Designing a nanobody against an SIS domain protein from Alteromonadaceae

The target was an SIS domain-containing protein, possibly represented here by a single domain: MQDLIKQSFTESIQSKIVAADMLADAIENAAQTIVNCLLQDKKVICCGDGIAYGVAATFTSMLVQPAGATRPSLPAVLLQGNNTQLSVSAGYNQAEYIYAEQLKIVAQPGDVLLVLASDPNNAVLTRTMEAAVANDMIIIAITGDDGGEVAGLISTNDIEIKIPANKPVRIVEVQQLIAHCLCDAIVNTLFPGSQ

The starting binder was a nanobody (VHH) of 123 residues: QVQLVESGGGLVQAGGSLRLSCAASGRTFSIFAMGWFRQAPGKERESVAAILWNSGITHYADSVKGRFTISRDNSKNTVYLQMNSLKPEDTAVYYCAASDRVILRLSPDRDYWGQGTQVTVSS

Predicted starting complex, target first:
């Protein structure tokens, strides 16, 4: 049992060491992209699949509701399903469009879609990214493994942050750290000295 | 409510300089961005420069880059526009604007505006 626990820690540490060397520039570019988006009176729309949903929710919360800070809330929206939408979508074999339908209601050209993909082939996420392209959004996708179908939807103005890990739980552990880095960089840029 | 009062306009020869000031009063703790717009006779109002209150990040219209400098004095709730190398095309009413959002793209229908100050650049 302890060997399995230590192996999990070793894998997570190694993924983070490699990610720091490989992804620092992409993470900086993503933070700056979000800053530019916010300064143009636009917002960040966040989504995540499965266990990555929690990372998306945490990131959204850190921008909207700064604990103990005096700074204003920053505009961020979390895509989420509710029981009514899931029940209706399942009845019409359209459950994969639940986030895409929400996106179409709230998105404006120039908004940023932040996609947290623990499974980069997840159809809910790829339908959402297609809707983002149709709404002239900028996409920031944080993926793993080979980037899967998510990578195929990235254009030259978009940002892919591909984590060097292939287990979803290892990917999400790094995604959480990246989310904290993004929030810190955004807040430091907009409100120097507030942290 | 936020009130904005511009000053420093006037008549100047081409190649000259002017410094505009805009003092904010009222609920100034809610201001996170300020900027300058201008409107020439028969033309639409255009953005000139903007500055974020906390960070000091600035934006300039291409037509004024390198000639105009926006700055702020947070202790006086005042924003300045230093206008150098003035051209007759710079002749306009200059308006100060302030926003309670952290943005550089201010707009007349969402933000606070002053009454304006006339700048005339003679050839």
């Amino acid at each position: 049992m302890q060997d399995l626990i230590k192996q999990s820690f070793t894998e997570s540490i190694q993924s983070k060491i490699v990610a720091a060397d490989m992804l620092a520039d992409a993470i900086e570019n993503a933070a700056q992209t979000i800053v530019n988006c916010l300064l143009q009176d636009k917002k960040v729309i966040c989504c995540g699949d499965g266990i990555a949903y929690g990372v998306a929710a945490t990131f959204t919360s850190m921008l909207v509701q700064p604990a103990g800070a005096t700074r204003p809330s920053l505009p961020a929206v979390l895509l989420q399903g509710n029981n009514t939408q899931l029940s209706v979508s399942a009845g019409y074999n359209q459950a994969e469009y639940i986030y895409a339908e929400q996106l179409k209601i709230v998105a404006q050209p120039g908004d940023v879609l932040l996609v947290l993909a623990s499974d980069p082939n997840n159809a809910v996420l790829t339908r959402t990214m297609e809707a983002a392209v149709a709404n002239d959004m900028i996409i920031i996708a944080i993926t793993g493994d080979d980037g899967g179908e998510v990578a195929g939807l990235i254009s030259t103005n978009d940002i892919e942050i591909k984590i060097p890990a292939n287990k979803p739980v290892r990917i999400v552990e790094v995604q959480q750290l990246i989310a904290h880095c993004l929030c810190d960089a955004i807040v430091n840029t907009l409100f120097p000295g507030s942290q | 409510q936020v009130q904005l009062v511009e000053s420093g306009g006037g008549l100047v020869q081409a190649g000259g300089s002017l410094r505009l000031s805009c003092a904010a009063s009222g609920r100034t703790f809610s201001i996170f961005a300020m900027g300058w717009f201008r409107q020439a006779p028969g033309k639409e109002r255009e953005s000139v420069a903007a500055i974020l209150w906390n960070s000091g990040i600035t934006h300039y219209a291409d037509s004024v880059k390198g000639r105009f400098t926006i700055s702020r004095d947070n202790s006086k709730n005042t924003v300045y526009l230093q206008m150098n190398s003035l051209k007759p095309e710079d002749t306009a009413v200059y308006y100060c604007a302030a926003s309670d959002r952290v943005i550089l793209r201010l707009s007349p229908d969402r933000d606070y505006w002053g009454q304006g100050t006339q700048v005339t650049v003679s050839s």

The site combined two stretches of the target. In one, helical L38, L39 and Q40 led to the loop residue D41; in the other, helical T189 and L190 led to the loop residues F191 and P192. Loop residues P72 and L74 completed this largely hydrophobic surface. Numbering is sequential along each chain and follows no antibody scheme. All structures and outcomes here were computed, not measured, and real binding may differ.

In the starting model, the binder's CDR1 placed F32 against the target's P72, CDR2 reached L39, F191 and P192, and CDR3 lay along L39 to D41, with V102 touching L190 and F191. Each round made one swap in the incumbent, the best design so far, and was compared with it.

In round 1, N54G in CDR2 was predicted to impair binding. The asparagine had rested against the target's F191, and with glycine the binder could not be placed reliably. Glycine removes the side chain and loosens the backbone, either of which might have mattered.

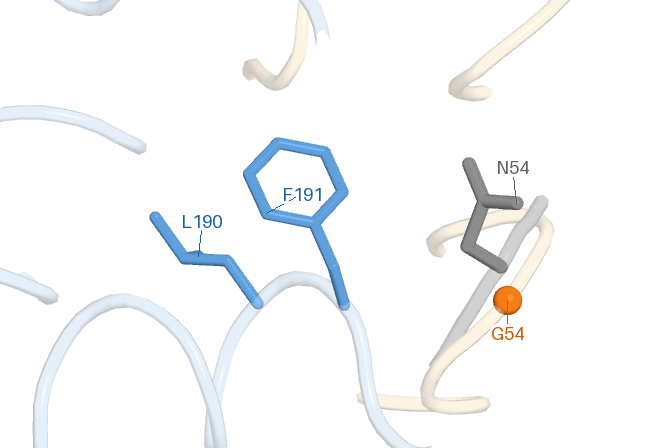
N54G beside the target's L190 and F191, with the old side chain in gray, the new one in orange and target residues in blue. In every panel, a dashed line is a polar contact in that particular model; some don't hold up in repeat predictions, and the text doesn't count them.

Round 2 tried R110G in CDR3, and the variant was predicted to bind more weakly. R110, like the binder's R101, had formed a salt bridge with the target's D41. Glycine gave no dependable model of the complex, suggesting that this charge pairing helped hold the loop in place.

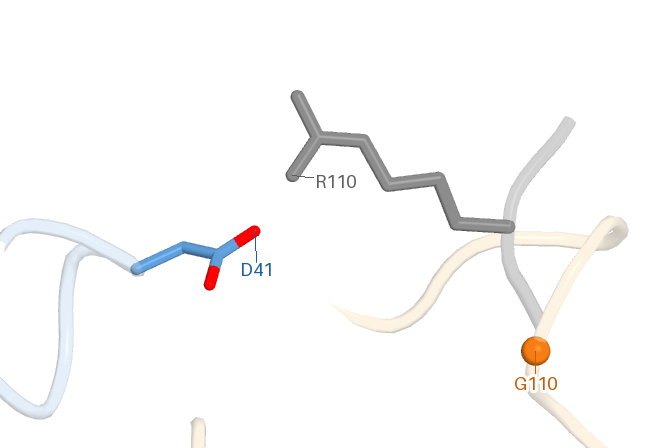
R110G with the target's D41.

I103G, also in CDR3, was predicted to weaken binding in round 3. The isoleucine had leaned on the target's D41, and without it the binding position became uncertain. The loop probably needed some side chain to fill this space.

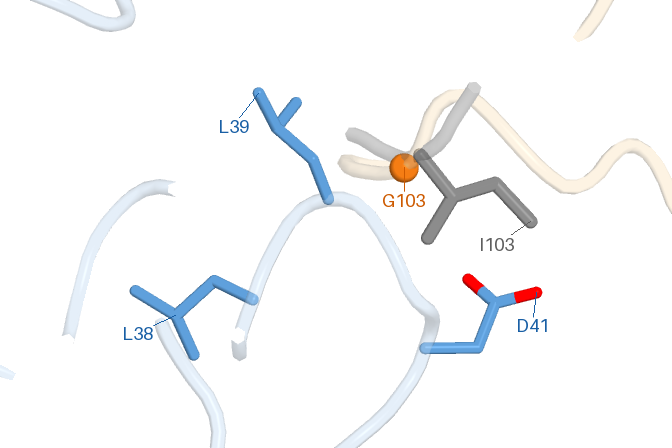
I103G with the target's L38, L39 and D41.

Round 4 introduced L52F in CDR2, which was predicted to impair binding. Leucine had touched the target's L39, whereas phenylalanine yielded no trustworthy arrangement. Both are hydrophobic, so the size or shape of the ring was the likelier problem.

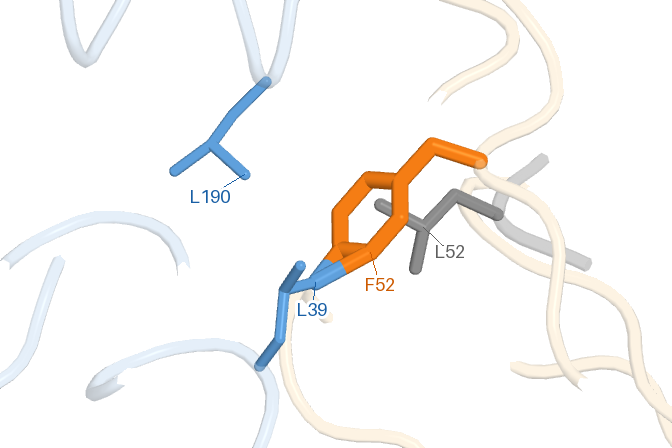
L52F with the target's L39 and L190.

In round 5, L104F in CDR3 left predicted binding about the same, and the incumbent stayed. Both residues lay against the target's L39 and made a backbone-to-backbone hydrogen bond with it. Such a bond does not use the side chain, which may explain why a larger hydrophobic group was tolerated.

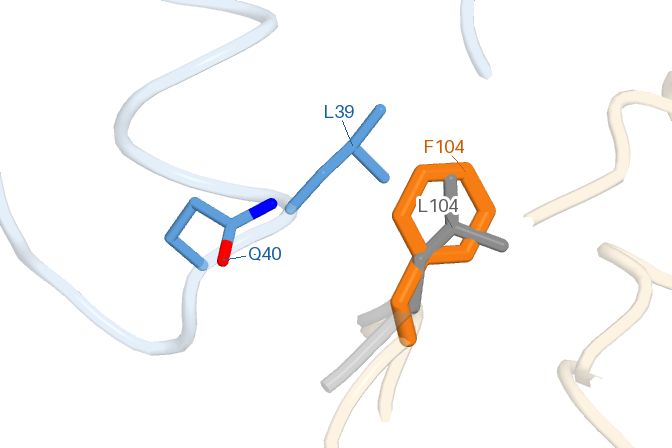
L104F with the target's L39 and Q40.

The CDR3 swap R105F gave a design predicted to bind more weakly in round 6. Arginine had lain against the target's Q40, close to the like charge of K42. Phenylalanine removed that charge, yet the complex could no longer be modelled with confidence. A rigid, nonpolar ring may have suited this polar edge poorly.

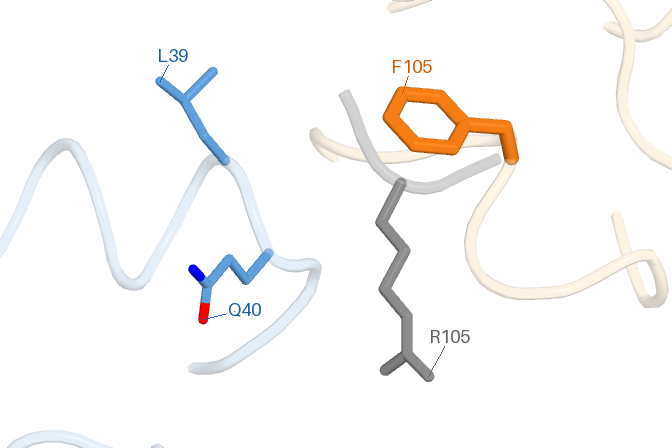
R105F with the target's L39 and Q40.

Round 7 tested I103R, which was predicted to impair binding. Isoleucine's contact with the target's D41 gave way to an uncertain placement of the whole binder. Arginine can pair with aspartate, but it may have been too long here, and R101 and R110 already supplied positive charge.

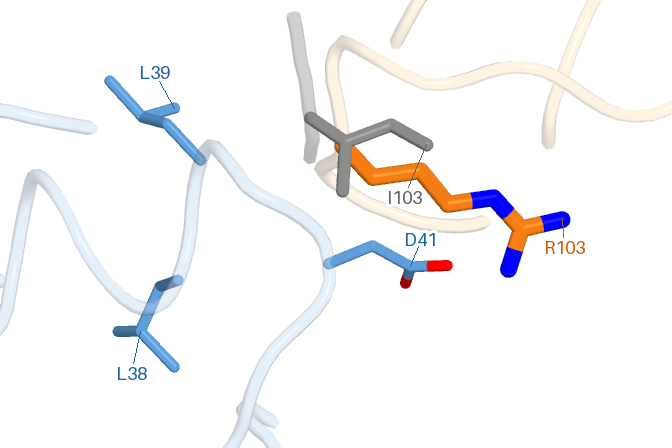
I103R with the target's L38, L39 and D41.

With S55Y in round 8, the binder was predicted to bind more weakly. This CDR2 serine had sat against the target's P192, and tyrosine left the model without a reliable fit, perhaps for lack of room.

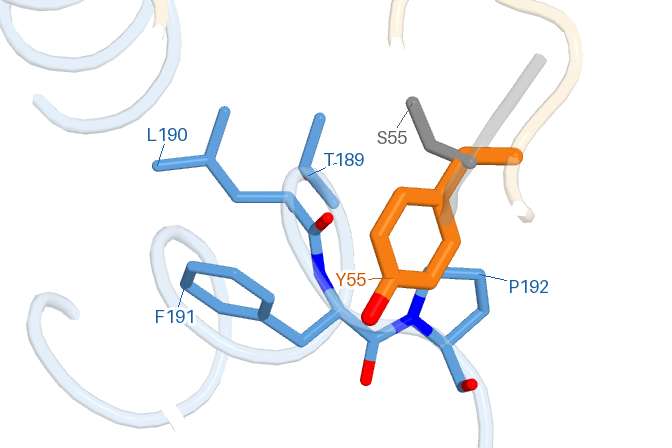
S55Y, laid onto the earlier design's pose, with the target's T189, L190, F191 and P192.

In round 9, S55R was predicted to impair binding. Replacing the serine beside the target's P192 again left the complex in doubt. Arginine and tyrosine differ in chemistry but are both large, which pointed to size as the obstacle.

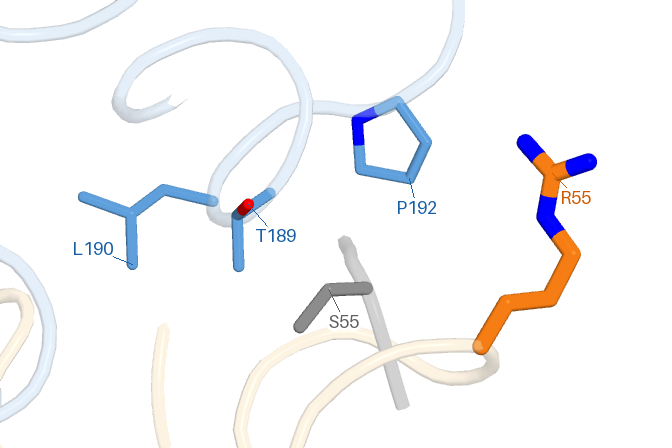
S55R, laid onto the earlier design's pose, with the target's T189, L190 and P192.

Round 10 made W53L in CDR2, which was predicted to improve binding and became the incumbent. Neither tryptophan nor leucine touched the target consistently, so the contacts did not explain the gain. An indirect effect on the loop's shape was possible.

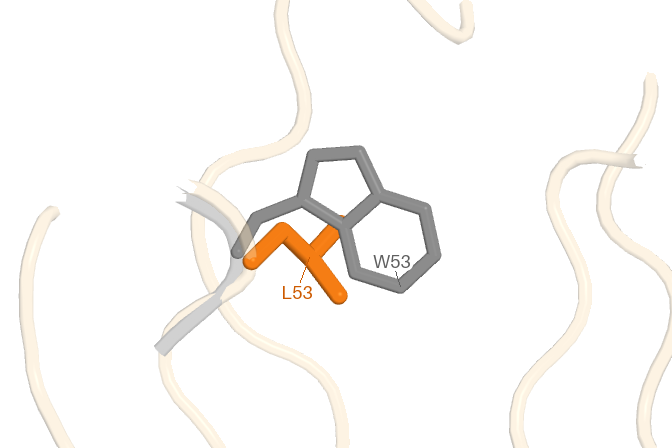
W53L, with no target residue close enough to be drawn.

In round 11, I103T gave a design predicted to bind more tightly, and it was carried forward with L53. Threonine kept isoleucine's contact with the target's D41 and added hydrogen bonding to the backbone of L39 and D41. The binder's neighbouring V102 also gained a contact with L74. Threonine is branched like isoleucine but smaller and carries a hydroxyl, so it apparently filled the space while satisfying backbone groups that a hydrocarbon could not.

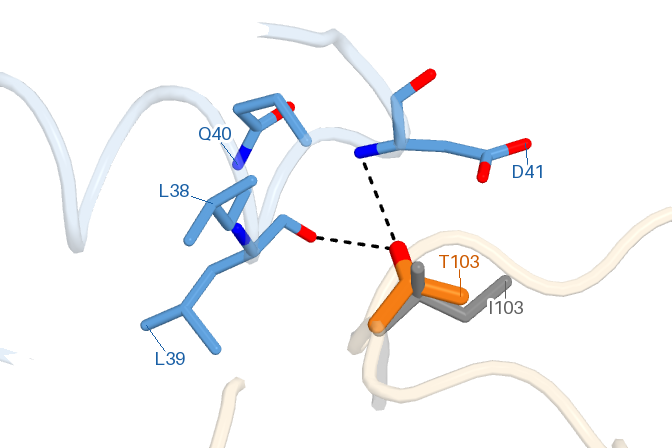
I103T with the target's L38, L39, Q40 and D41.

Round 12 tried T103L, and the variant was predicted to bind far more weakly. Leucine touched the target's L39 and D41 but lost threonine's hydrogen bonding. Elsewhere, the binder's N54 parted from F191 and V102 from L74. Taken with glycine, arginine and isoleucine, this suggested that a compact hydrogen-bonding side chain here helped seat both loops. Threonine stayed.

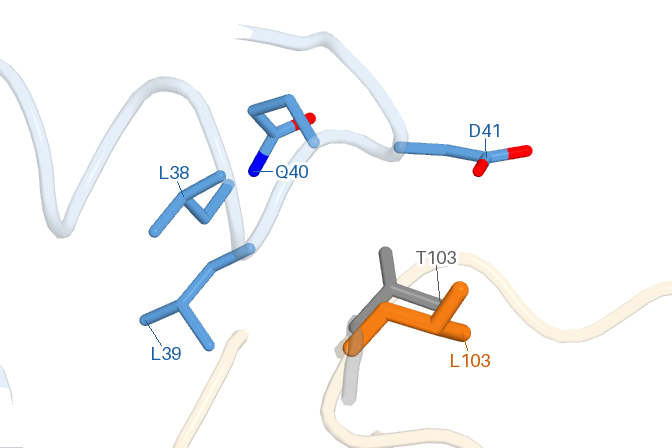
T103L with the target's L38, L39, Q40 and D41.

N54S was predicted to improve binding in round 13, and it joined L53 and T103 in the incumbent. Serine preserved asparagine's contact with the target's F191 and added a hydrogen bond to the backbone of L190. The binder's I57 now reached L39, and V102 reached P72. The shorter side chain may have let the binder settle closer while placing its hydroxyl at the end of the target's helix.

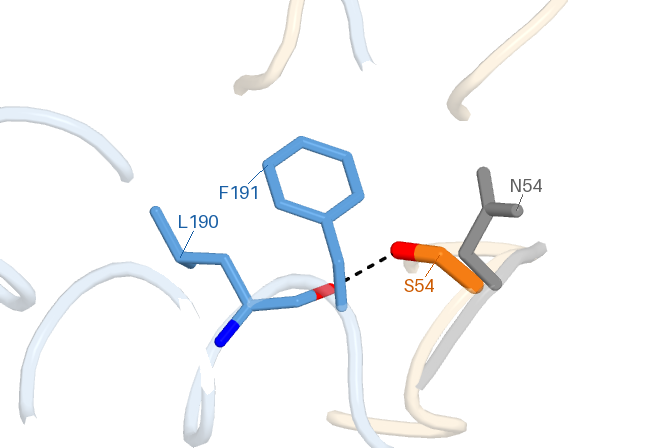
N54S with the target's L190 and F191.

In round 14, S54G was predicted to impair binding. Glycine lost both the hydrogen bond to the target's L190 and the contact with F191, and only grazed P192. Serine's advantage therefore seemed to involve its hydroxyl and packing as well as its small size.

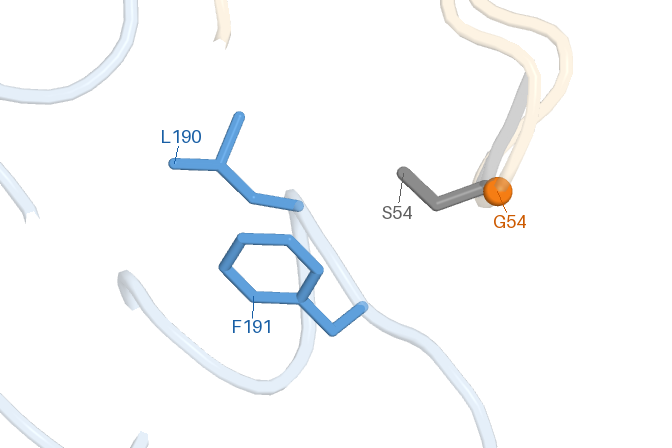
S54G with the target's L190 and F191.

Round 15 introduced S55L, giving a design predicted to bind far more weakly. Where serine had met the target's P192, leucine produced no credible binding arrangement. Aromatic, charged and aliphatic replacements had now all fared poorly, consistent with a tight space, although a need for serine's own hydroxyl could not be excluded.

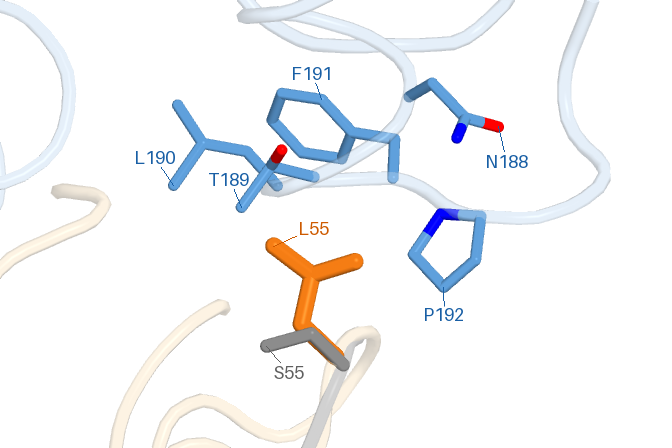
S55L, laid onto the earlier design's pose, with the target's N188, T189, L190, F191 and P192.

In round 16, R105S made little difference to predicted binding, and the incumbent kept its arginine. Serine still touched the target's Q40, and its backbone formed a hydrogen bond with that of L39. The positive charge thus appeared dispensable, even though phenylalanine had been poorly tolerated.

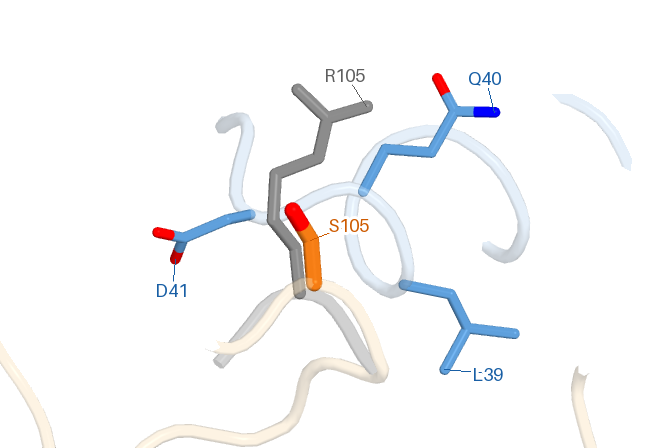
R105S with the target's L39, Q40 and D41.

The best design carried W53L, N54S and I103T, had a confidently modelled interface, and was predicted to bind far more tightly than the starting nanobody: QVQLVESGGGLVQAGGSLRLSCAASGRTFSIFAMGWFRQAPGKERESVAAILLSSGITHYADSVKGRFTISRDNSKNTVYLQMNSLKPEDTAVYYCAASDRVTLRLSPDRDYWGQGTQVTVSS

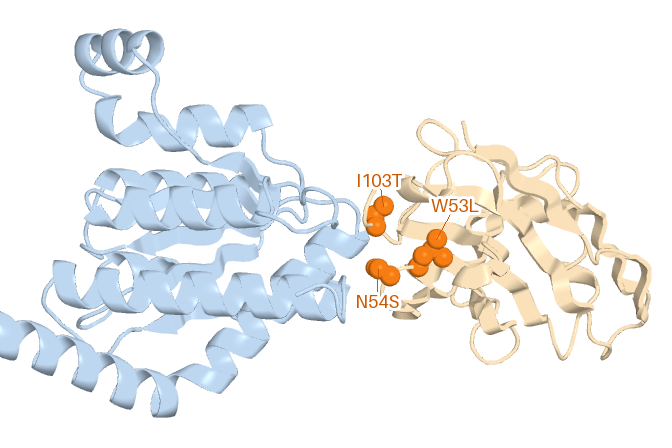
The final complex, with the target in pale blue, the binder in pale orange and the side chains that differ from the start as orange spheres.

For this target, the predictions favor small hydroxyl-bearing side chains that reach its backbone: the binder's T103 at L39 and D41, and S54 at L190. Around them, the model places hydrophobic residues on hydrophobic surface, with V102 against P72, L74, L190 and F191, F32 against P72, L52 now against L190, and I57 and L104 against L39. Position 104 also supplies a backbone hydrogen bond and accepts leucine or phenylalanine. R101 and R110 pair with the target's D41, though only R110 was tested. The predictions also favor serine at 55 beside P192, a polar residue at 105 beside Q40, and leucine over tryptophan at 53. They weigh against glycine at 54, 103 or 110, phenylalanine at 52 or 105, leucine or arginine at 103, and bulky side chains at 55.